The target is a PTS EIIB type-3 domain-containing protein from Eubacteriales, possibly one domain of it: MTQIFYKWTSQMKHACLCENEKTICFCNETYHAHVIFHVQLSTIELVIQNKQTEETEFYLHFEAKDFKTTKENLQAFFSYLDGQHPHAESITVKDKQIRRILISCTSGFTSAYFANLMQAMFDTKKQAITVDALPITELESQIDHYDYVLLAPQIAYLYPQLTQKYGKKILRITAMDFATGDVKHALSQLPS

The starting design is an 81-residue minibinder: MEDEEVARILERVESIAEEHGRDPEALKELVRELARSREEVDELDEVLEEALDSGSFSPEQKRLIFILRFIIYKFFPRGRR

Predicted complex (target, then binder):
Amino acid sequence: MTQIFYKWTSQMKHACLCENEKTICFCNETYHAHVIFHVQLSTIELVIQNKQTEETEFYLHFEAKDFKTTKENLQAFFSYLDGQHPHAESITVKDKQIRRILISCTSGFTSAYFANLMQAMFDTKKQAITVDALPITELESQIDHYDYVLLAPQIAYLYPQLTQKYGKKILRITAMDFATGDVKHALSQLPS
Amino acid sequence: MEDEEVARILERVESIAEEHGRDPEALKELVRELARSREEVDELDEVLEEALDSGSFSPEQKRLIFILRFIIYKFFPRGRR
Repeated sequence: MTQIFYKWTSQMKHACLCENEKTICFCNETYHAHVIFHVQLSTIELVIQNKQTEETEFYLHFEAKDFKTTKENLQAFFSYLDGQHPHAESITVKDKQIRRILISCTSGFTSAYFANLMQAMFDTKKQAITVDALPITELESQIDHYDYVLLAPQIAYLYPQLTQKYGKKILRITAMDFATGDVKHALSQLPS
Repeated sequence: MEDEEVARILERVESIAEEHGRDPEALKELVRELARSREEVDELDEVLEEALDSGSFSPEQKRLIFILRFIIYKFFPRGRR
């Protein structure tokens, strides 16, 4: 699967090989970007760095478990590289019944990072909403404690099964929002 | 030799996860301890990237390597330390 996406990525406009054959590089006036294919691990890393600030604006690593979500993650990378940066002002969560949100990912460290950013935003706005992070393996035992569960892009391939089992409380964080840390845009996508 | 150093770093990550939970701030502090300059952060990241292709590490260990690379990219971009 990763070899198929390597070929697709190498055929994208302005792609070139870096010094490392597993890496495909892209450059434009604003960004240095690269896609790293770890074939033996079926894993892809997506990196976009600003040439002037030298900051990383987009980072995502994930296993290529299915074509649809893998393609979505790569499309988010190319959209960001092309300057499509969705932005939404965070609004107060209108559903007064929302108290607890769970961010779920493979390992818990990356979802904890995203959850911490979201919690800080709620704390700043003085909203009494708790954001926790748990690995996907702990979801079933804990899910009844949460009003919404937001799936990180690394486990987005589980969305069909999880929604079938748990219904409308299961939502997805886009690869764009997770990779950039855009908690405000992610919250703007919650049902009101 | 570098593989042995990476293995010791990953033992530290496992220790942190066991004792303090999956706290990204604890991993940020570990990276600060391991790399005191821009050059040392870059060297650490290069060693970690090479370790992903090594036959010396289990899939579980390589997941920890990806987590450390995530921490480096999020907290230690080239434009700051």

The site has two neighbouring surfaces: strands carrying target H38, E45, Y59 and H61, and a helix carrying target F109, T110 and Y113. The binder's fourth helix spans both, presenting F66, R69, F70, Y73 and K74. Its third helix meets target K22 and H38, while the loop after its first helix reaches target S107 and G108.

All structures and binding effects described here are computed, not measured. Each round mutates the best binder so far, called the parent.

Round 1 makes R80->N in the binder's tail, and the variant is predicted to be about as good a binder as the parent. R80 has no steady partner, whereas asparagine hydrogen-bonds to target Q49. An exposed hydrogen bond competes with water, which may explain why it adds little. The parent stays.

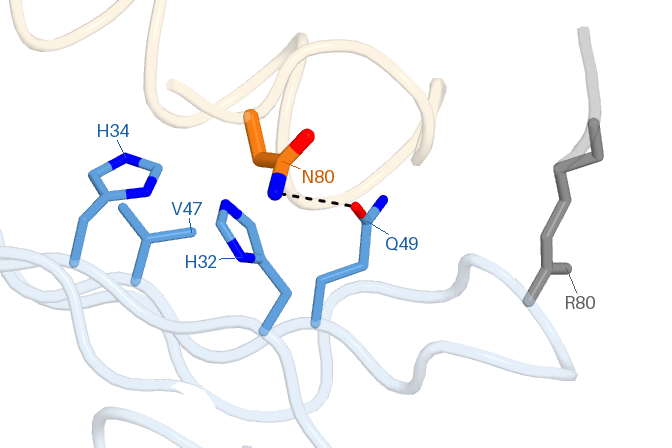
R80->N near target H32, H34, V47 and Q49, with the old side chain gray, the new one orange and target residues blue. Throughout, dashed lines are the polar contacts of just the one model drawn; the description keeps to bonds found in a majority of the models.

Once D23->L is made in round 2, the modelled interaction is roughly preserved. This loop residue only grazes target F109, and leucine adds just a brush against target N116. Neighbouring contacts shift without net benefit, so the mutation is not kept.

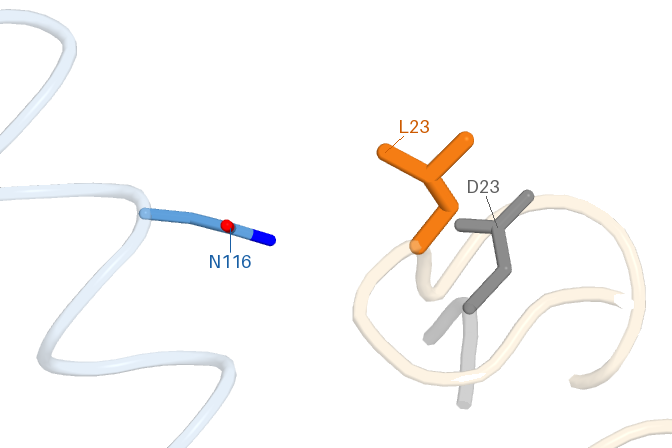
D23->L beside target N116.

Round 3 combines F66->Y, K74->E and P77->Y, and the variant is expected to bind far less tightly than the parent. In the parent, F66 rests against the target's strands, K74 meets target Y113 and A179, and P77 touches target E55. The variant cannot be placed reliably, and this round alone cannot apportion blame. All three are dropped.

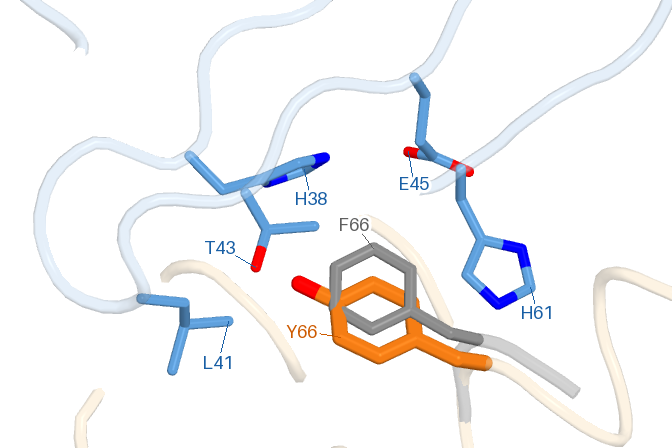
F66->Y overlaid on the parent's pose, among target H38, L41, T43, E45 and H61.

Round 4 makes K74->D alone, giving a far worse predicted binder. Lysine lies against target Y113 and donates a hydrogen bond to the backbone of target A179. Aspartate is short, negative and unable to donate that bond, and no dependable complex emerges. This suggests that the acidic residue at 74 also hurt in round 3.

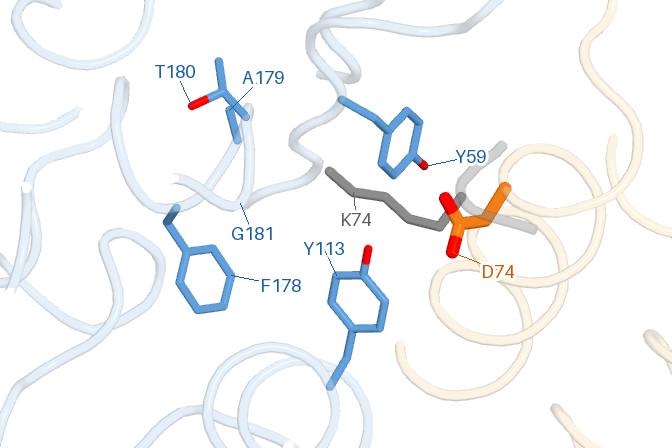
K74->D overlaid on the parent's pose, near target Y59, Y113 and A179.

With R69->Q in round 5, the computed interaction is severely undermined. R69 forms a salt bridge from the fourth helix to target E45. Glutamine is polar but neutral, and the variant has no convincing placement, so the charge pair probably helps to position the helix. R69 stays.

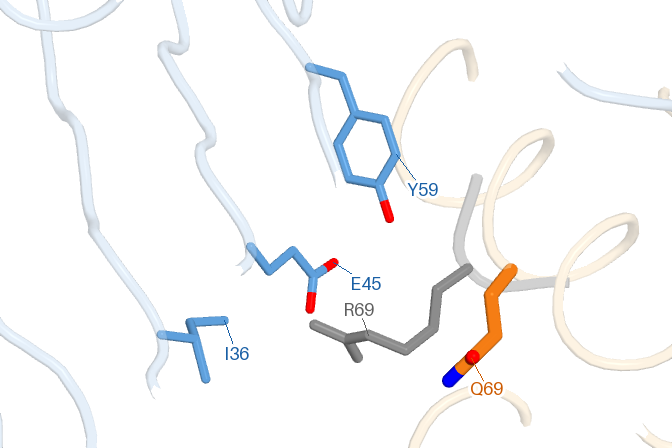
R69->Q near target I36, E45 and Y59.

The L52->M variant of round 6 is expected to bind less tightly than the parent. Leucine, on the third helix, touches target H38, and methionine reaches target L41 as well. Across the interface, however, binder R22 and P24 lose contacts. The longer side chain may nudge the whole binder, and it is not kept.

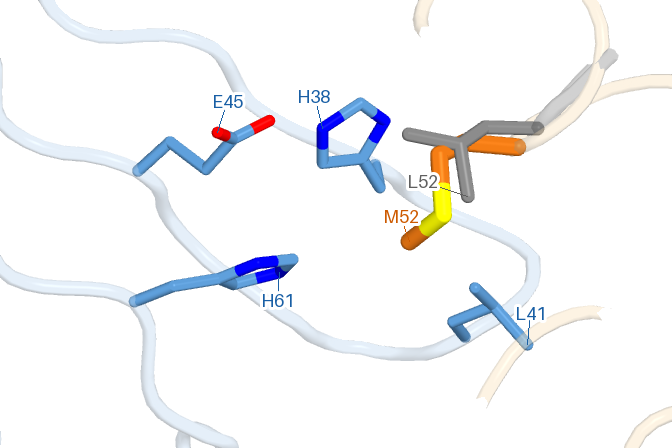
L52->M near target H38, L41, E45 and H61.

Round 7 makes R22->I, and the prediction is a far worse binder. From its loop, arginine hydrogen-bonds to the backbone of target S107, lies against target G108, F109 and P135, and pairs with target E138. The isoleucine variant finds no reliable orientation, perhaps because a branched hydrocarbon offers no polar contact at all. It is discarded.

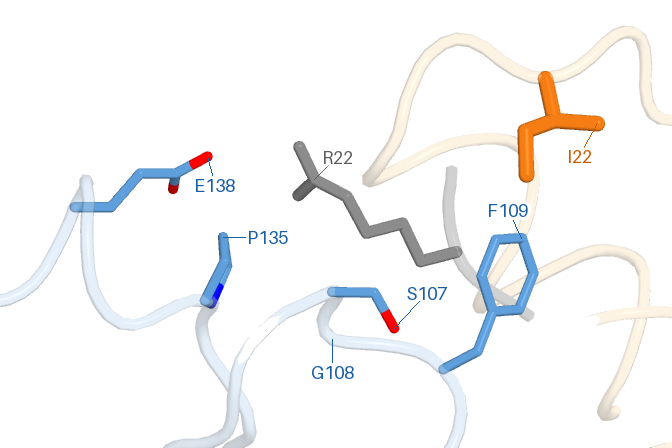
R22->I overlaid on the parent's pose, near target S107, G108, F109, P135 and E138.

Once F70->Y is made in round 8, the predicted interaction is weakened. Phenylalanine sits among target Y59, T110 and Y113, where the two surfaces meet. Tyrosine loses the T110 contact, and binder K74 loses its bond to target A179. The added hydroxyl seems hard to accommodate, so F70 remains.

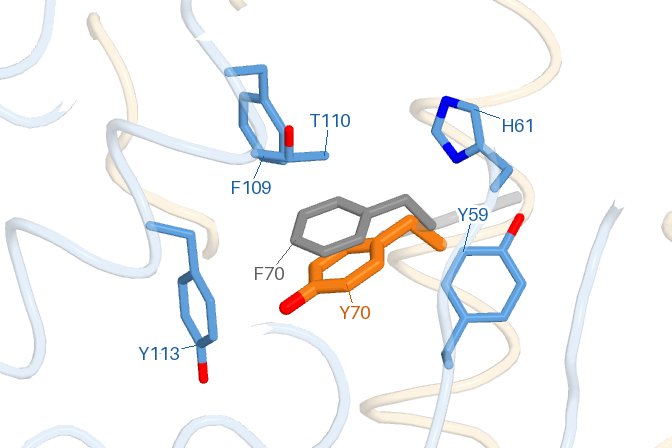
F70->Y among target Y59, H61, F109, T110 and Y113.

In round 9, the L52->N variant is predicted to bind far less tightly. A small polar amide replaces the leucine lying against target H38, and no trustworthy complex results. Taken with round 6, this suggests that both hydrophobicity and shape matter here. Leucine is retained.

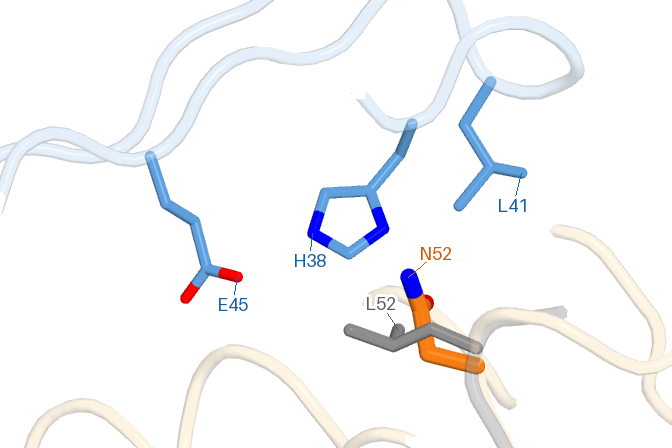
L52->N overlaid on the parent's pose, near target H38, L41 and E45.

Round 10 makes F66->W, which is computed to be a worse binder than the parent. Tryptophan keeps phenylalanine's contacts with target H38, T43, E45 and H61 but loses L41, and binder K74 again lets go of target A179. The larger ring may displace the fourth helix. The parent stands.

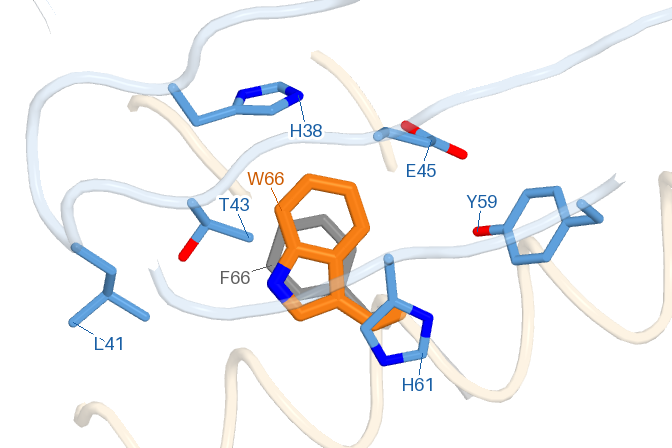
F66->W among target H38, L41, T43, E45, Y59 and H61.

After D23->Y in round 11, the modelled interaction stays about level with the parent's. Where aspartate skims target F109, tyrosine skims both F109 and N116, as leucine did. Position 23 appears too peripheral to matter much, and aspartate stays.

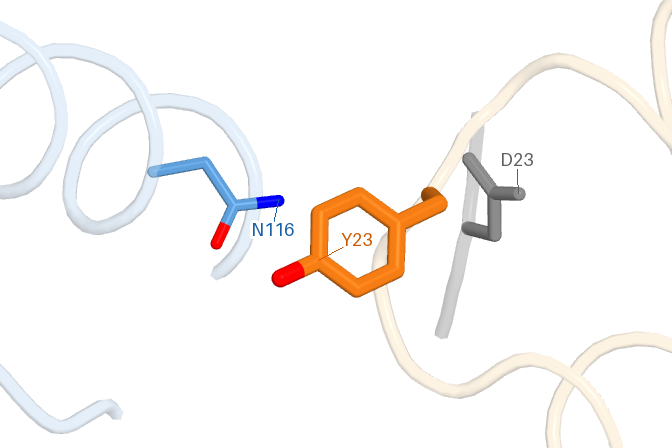
D23->Y beside target N116.

The R80->L variant of round 12 is expected to bind more tightly than the parent. Unlike the unengaged arginine, leucine settles onto target H32, A33, H34, V47 and Q49, and its backbone hydrogen-bonds to Q49. Elsewhere, binder V13 gains target F109 while binder L52 leaves target H38. Since asparagine also bonded to Q49 without benefit, the gain probably comes from covering the strands with a nonpolar side chain. This variant becomes the parent.

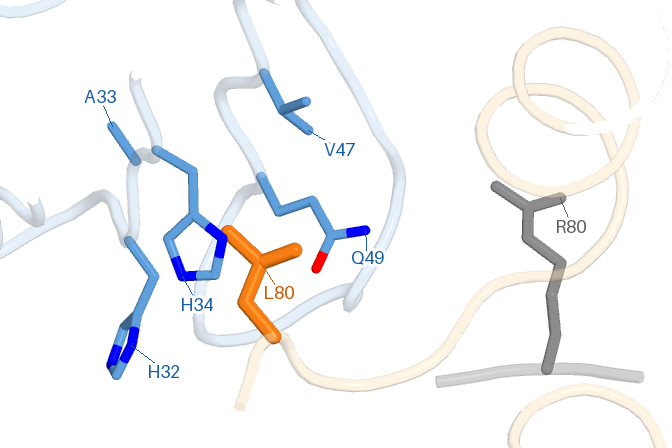
R80->L near target H32, A33, H34, V47 and Q49.

Round 13 makes E25->Y on the second helix, giving a better predicted binder than the new parent. Glutamate has no lasting contact, whereas tyrosine leans on target N116, plausibly widening the interface. The tail shifts too: binder L80 trades target H32 and A33 for K51, and the backbone of binder R81 bonds to target H32. Y25 is carried forward.

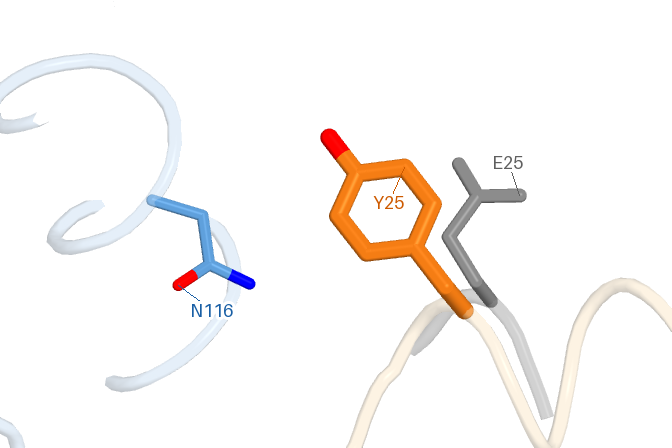
E25->Y beside target N116.

Once F70->I is made in round 14, the computed interaction is badly undermined. The flat ring among target Y59, T110 and Y113 gives way to a shorter, branched group, and the binder can no longer be placed with confidence. With tyrosine also disfavored, this pocket seems to prefer a plain aromatic ring. F70 stays.

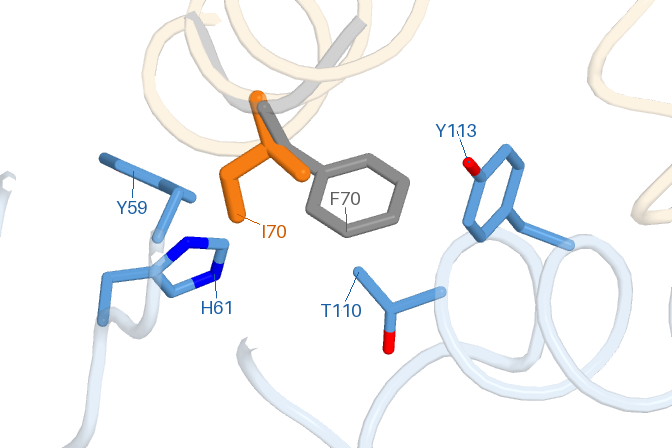
F70->I overlaid on the parent's pose, among target Y59, H61, T110 and Y113.

Round 15 combines R22->E, K62->Y and F66->L, and the variant is predicted to bind more tightly than the parent. Binder E22 gives up arginine's contacts with target S107, P135 and E138, but stays against G108 and F109 and hydrogen-bonds to the G108 backbone. Acidic groups often suit the exposed backbone amides at the start of a helix, as may be the case here.

On the fourth helix, Y62 touches target L41, as lysine did. Binder L66 loses target H38 and L41, keeps T43, E45 and H61, and adds a hydrogen bond from its backbone to H61. No single mutation can take the credit, and all three pass into the parent.

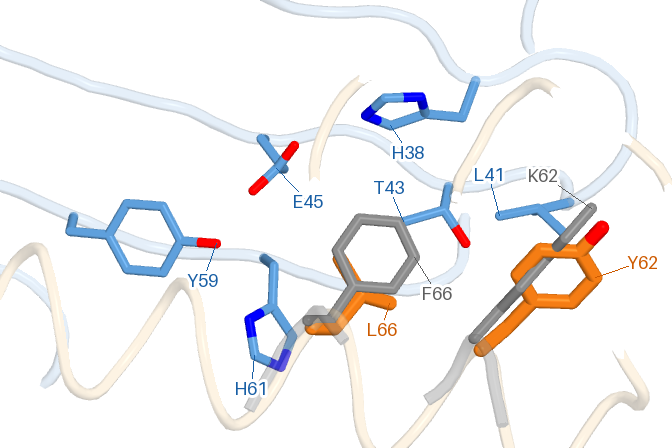
F66->L and K62->Y near target H38, L41, T43, E45, Y59 and H61.

Round 16 makes E22->Y, G79->P and L80->R, and the prediction is a worse binder than the parent. Binder Y22 gains target P135 but loses the bond to target G108. In the tail, P79 touches target E54, where glycine only brushed target Q49. Binder R80 forms a backbone hydrogen bond to target Q49 but forfeits leucine's packing against target H32, Q49 and K51. Round 12 suggests that losing leucine contributes, though the effects are not separated here. None is kept.

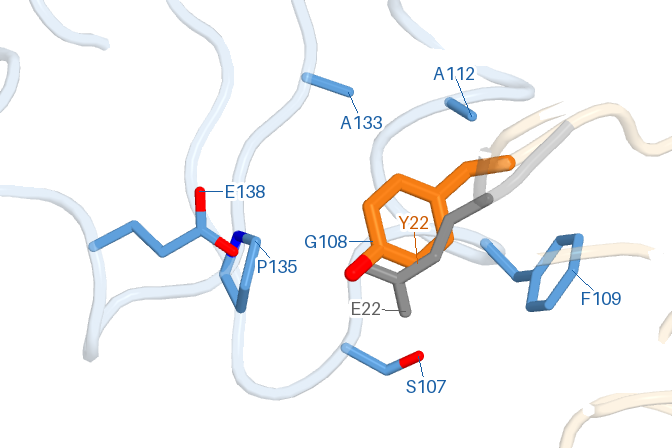
E22->Y near target S107, G108, F109, P135 and E138.

The best design comes from round 15 and carries R22->E, E25->Y, K62->Y, F66->L and R80->L. It is predicted to bind far better than the starting design, with a confidently modelled interface.

Its sequence is: MEDEEVARILERVESIAEEHGEDPYALKELVRELARSREEVDELDEVLEEALDSGSFSPEQYRLILILRFIIYKFFPRGLR

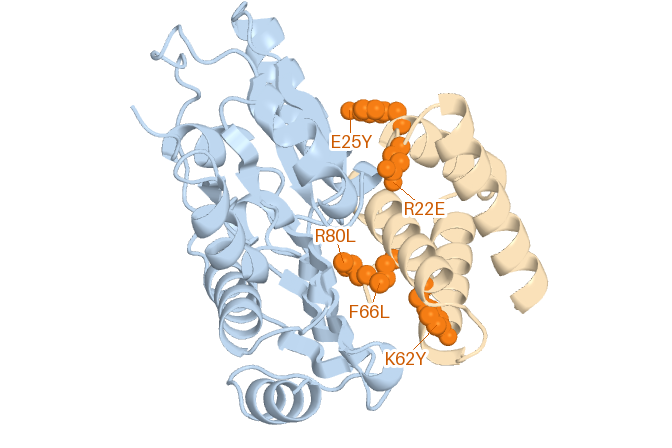
The final complex, with the target pale blue, the binder pale orange and side chains that differ from the start as orange spheres.

The predictions favor a binder anchored by its fourth helix, with a positive R69 facing target E45, a plain aromatic F70 among target Y59, T110 and Y113, and a long hydrogen-bond donor, K74, reaching the backbone of target A179. On the third helix, they prefer leucine at 52, near target H38. At the edges, they reward a nonpolar L80 on the target's strands and an aromatic Y25 against target N116. Binder E22, Y62 and L66 are favored as a set, while position 23 tolerates both replacements tried.

They disfavor an acidic residue at 74, neutral glutamine at 69, tyrosine or isoleucine at 70, asparagine or methionine at 52, isoleucine at 22 and bulky tryptophan at 66.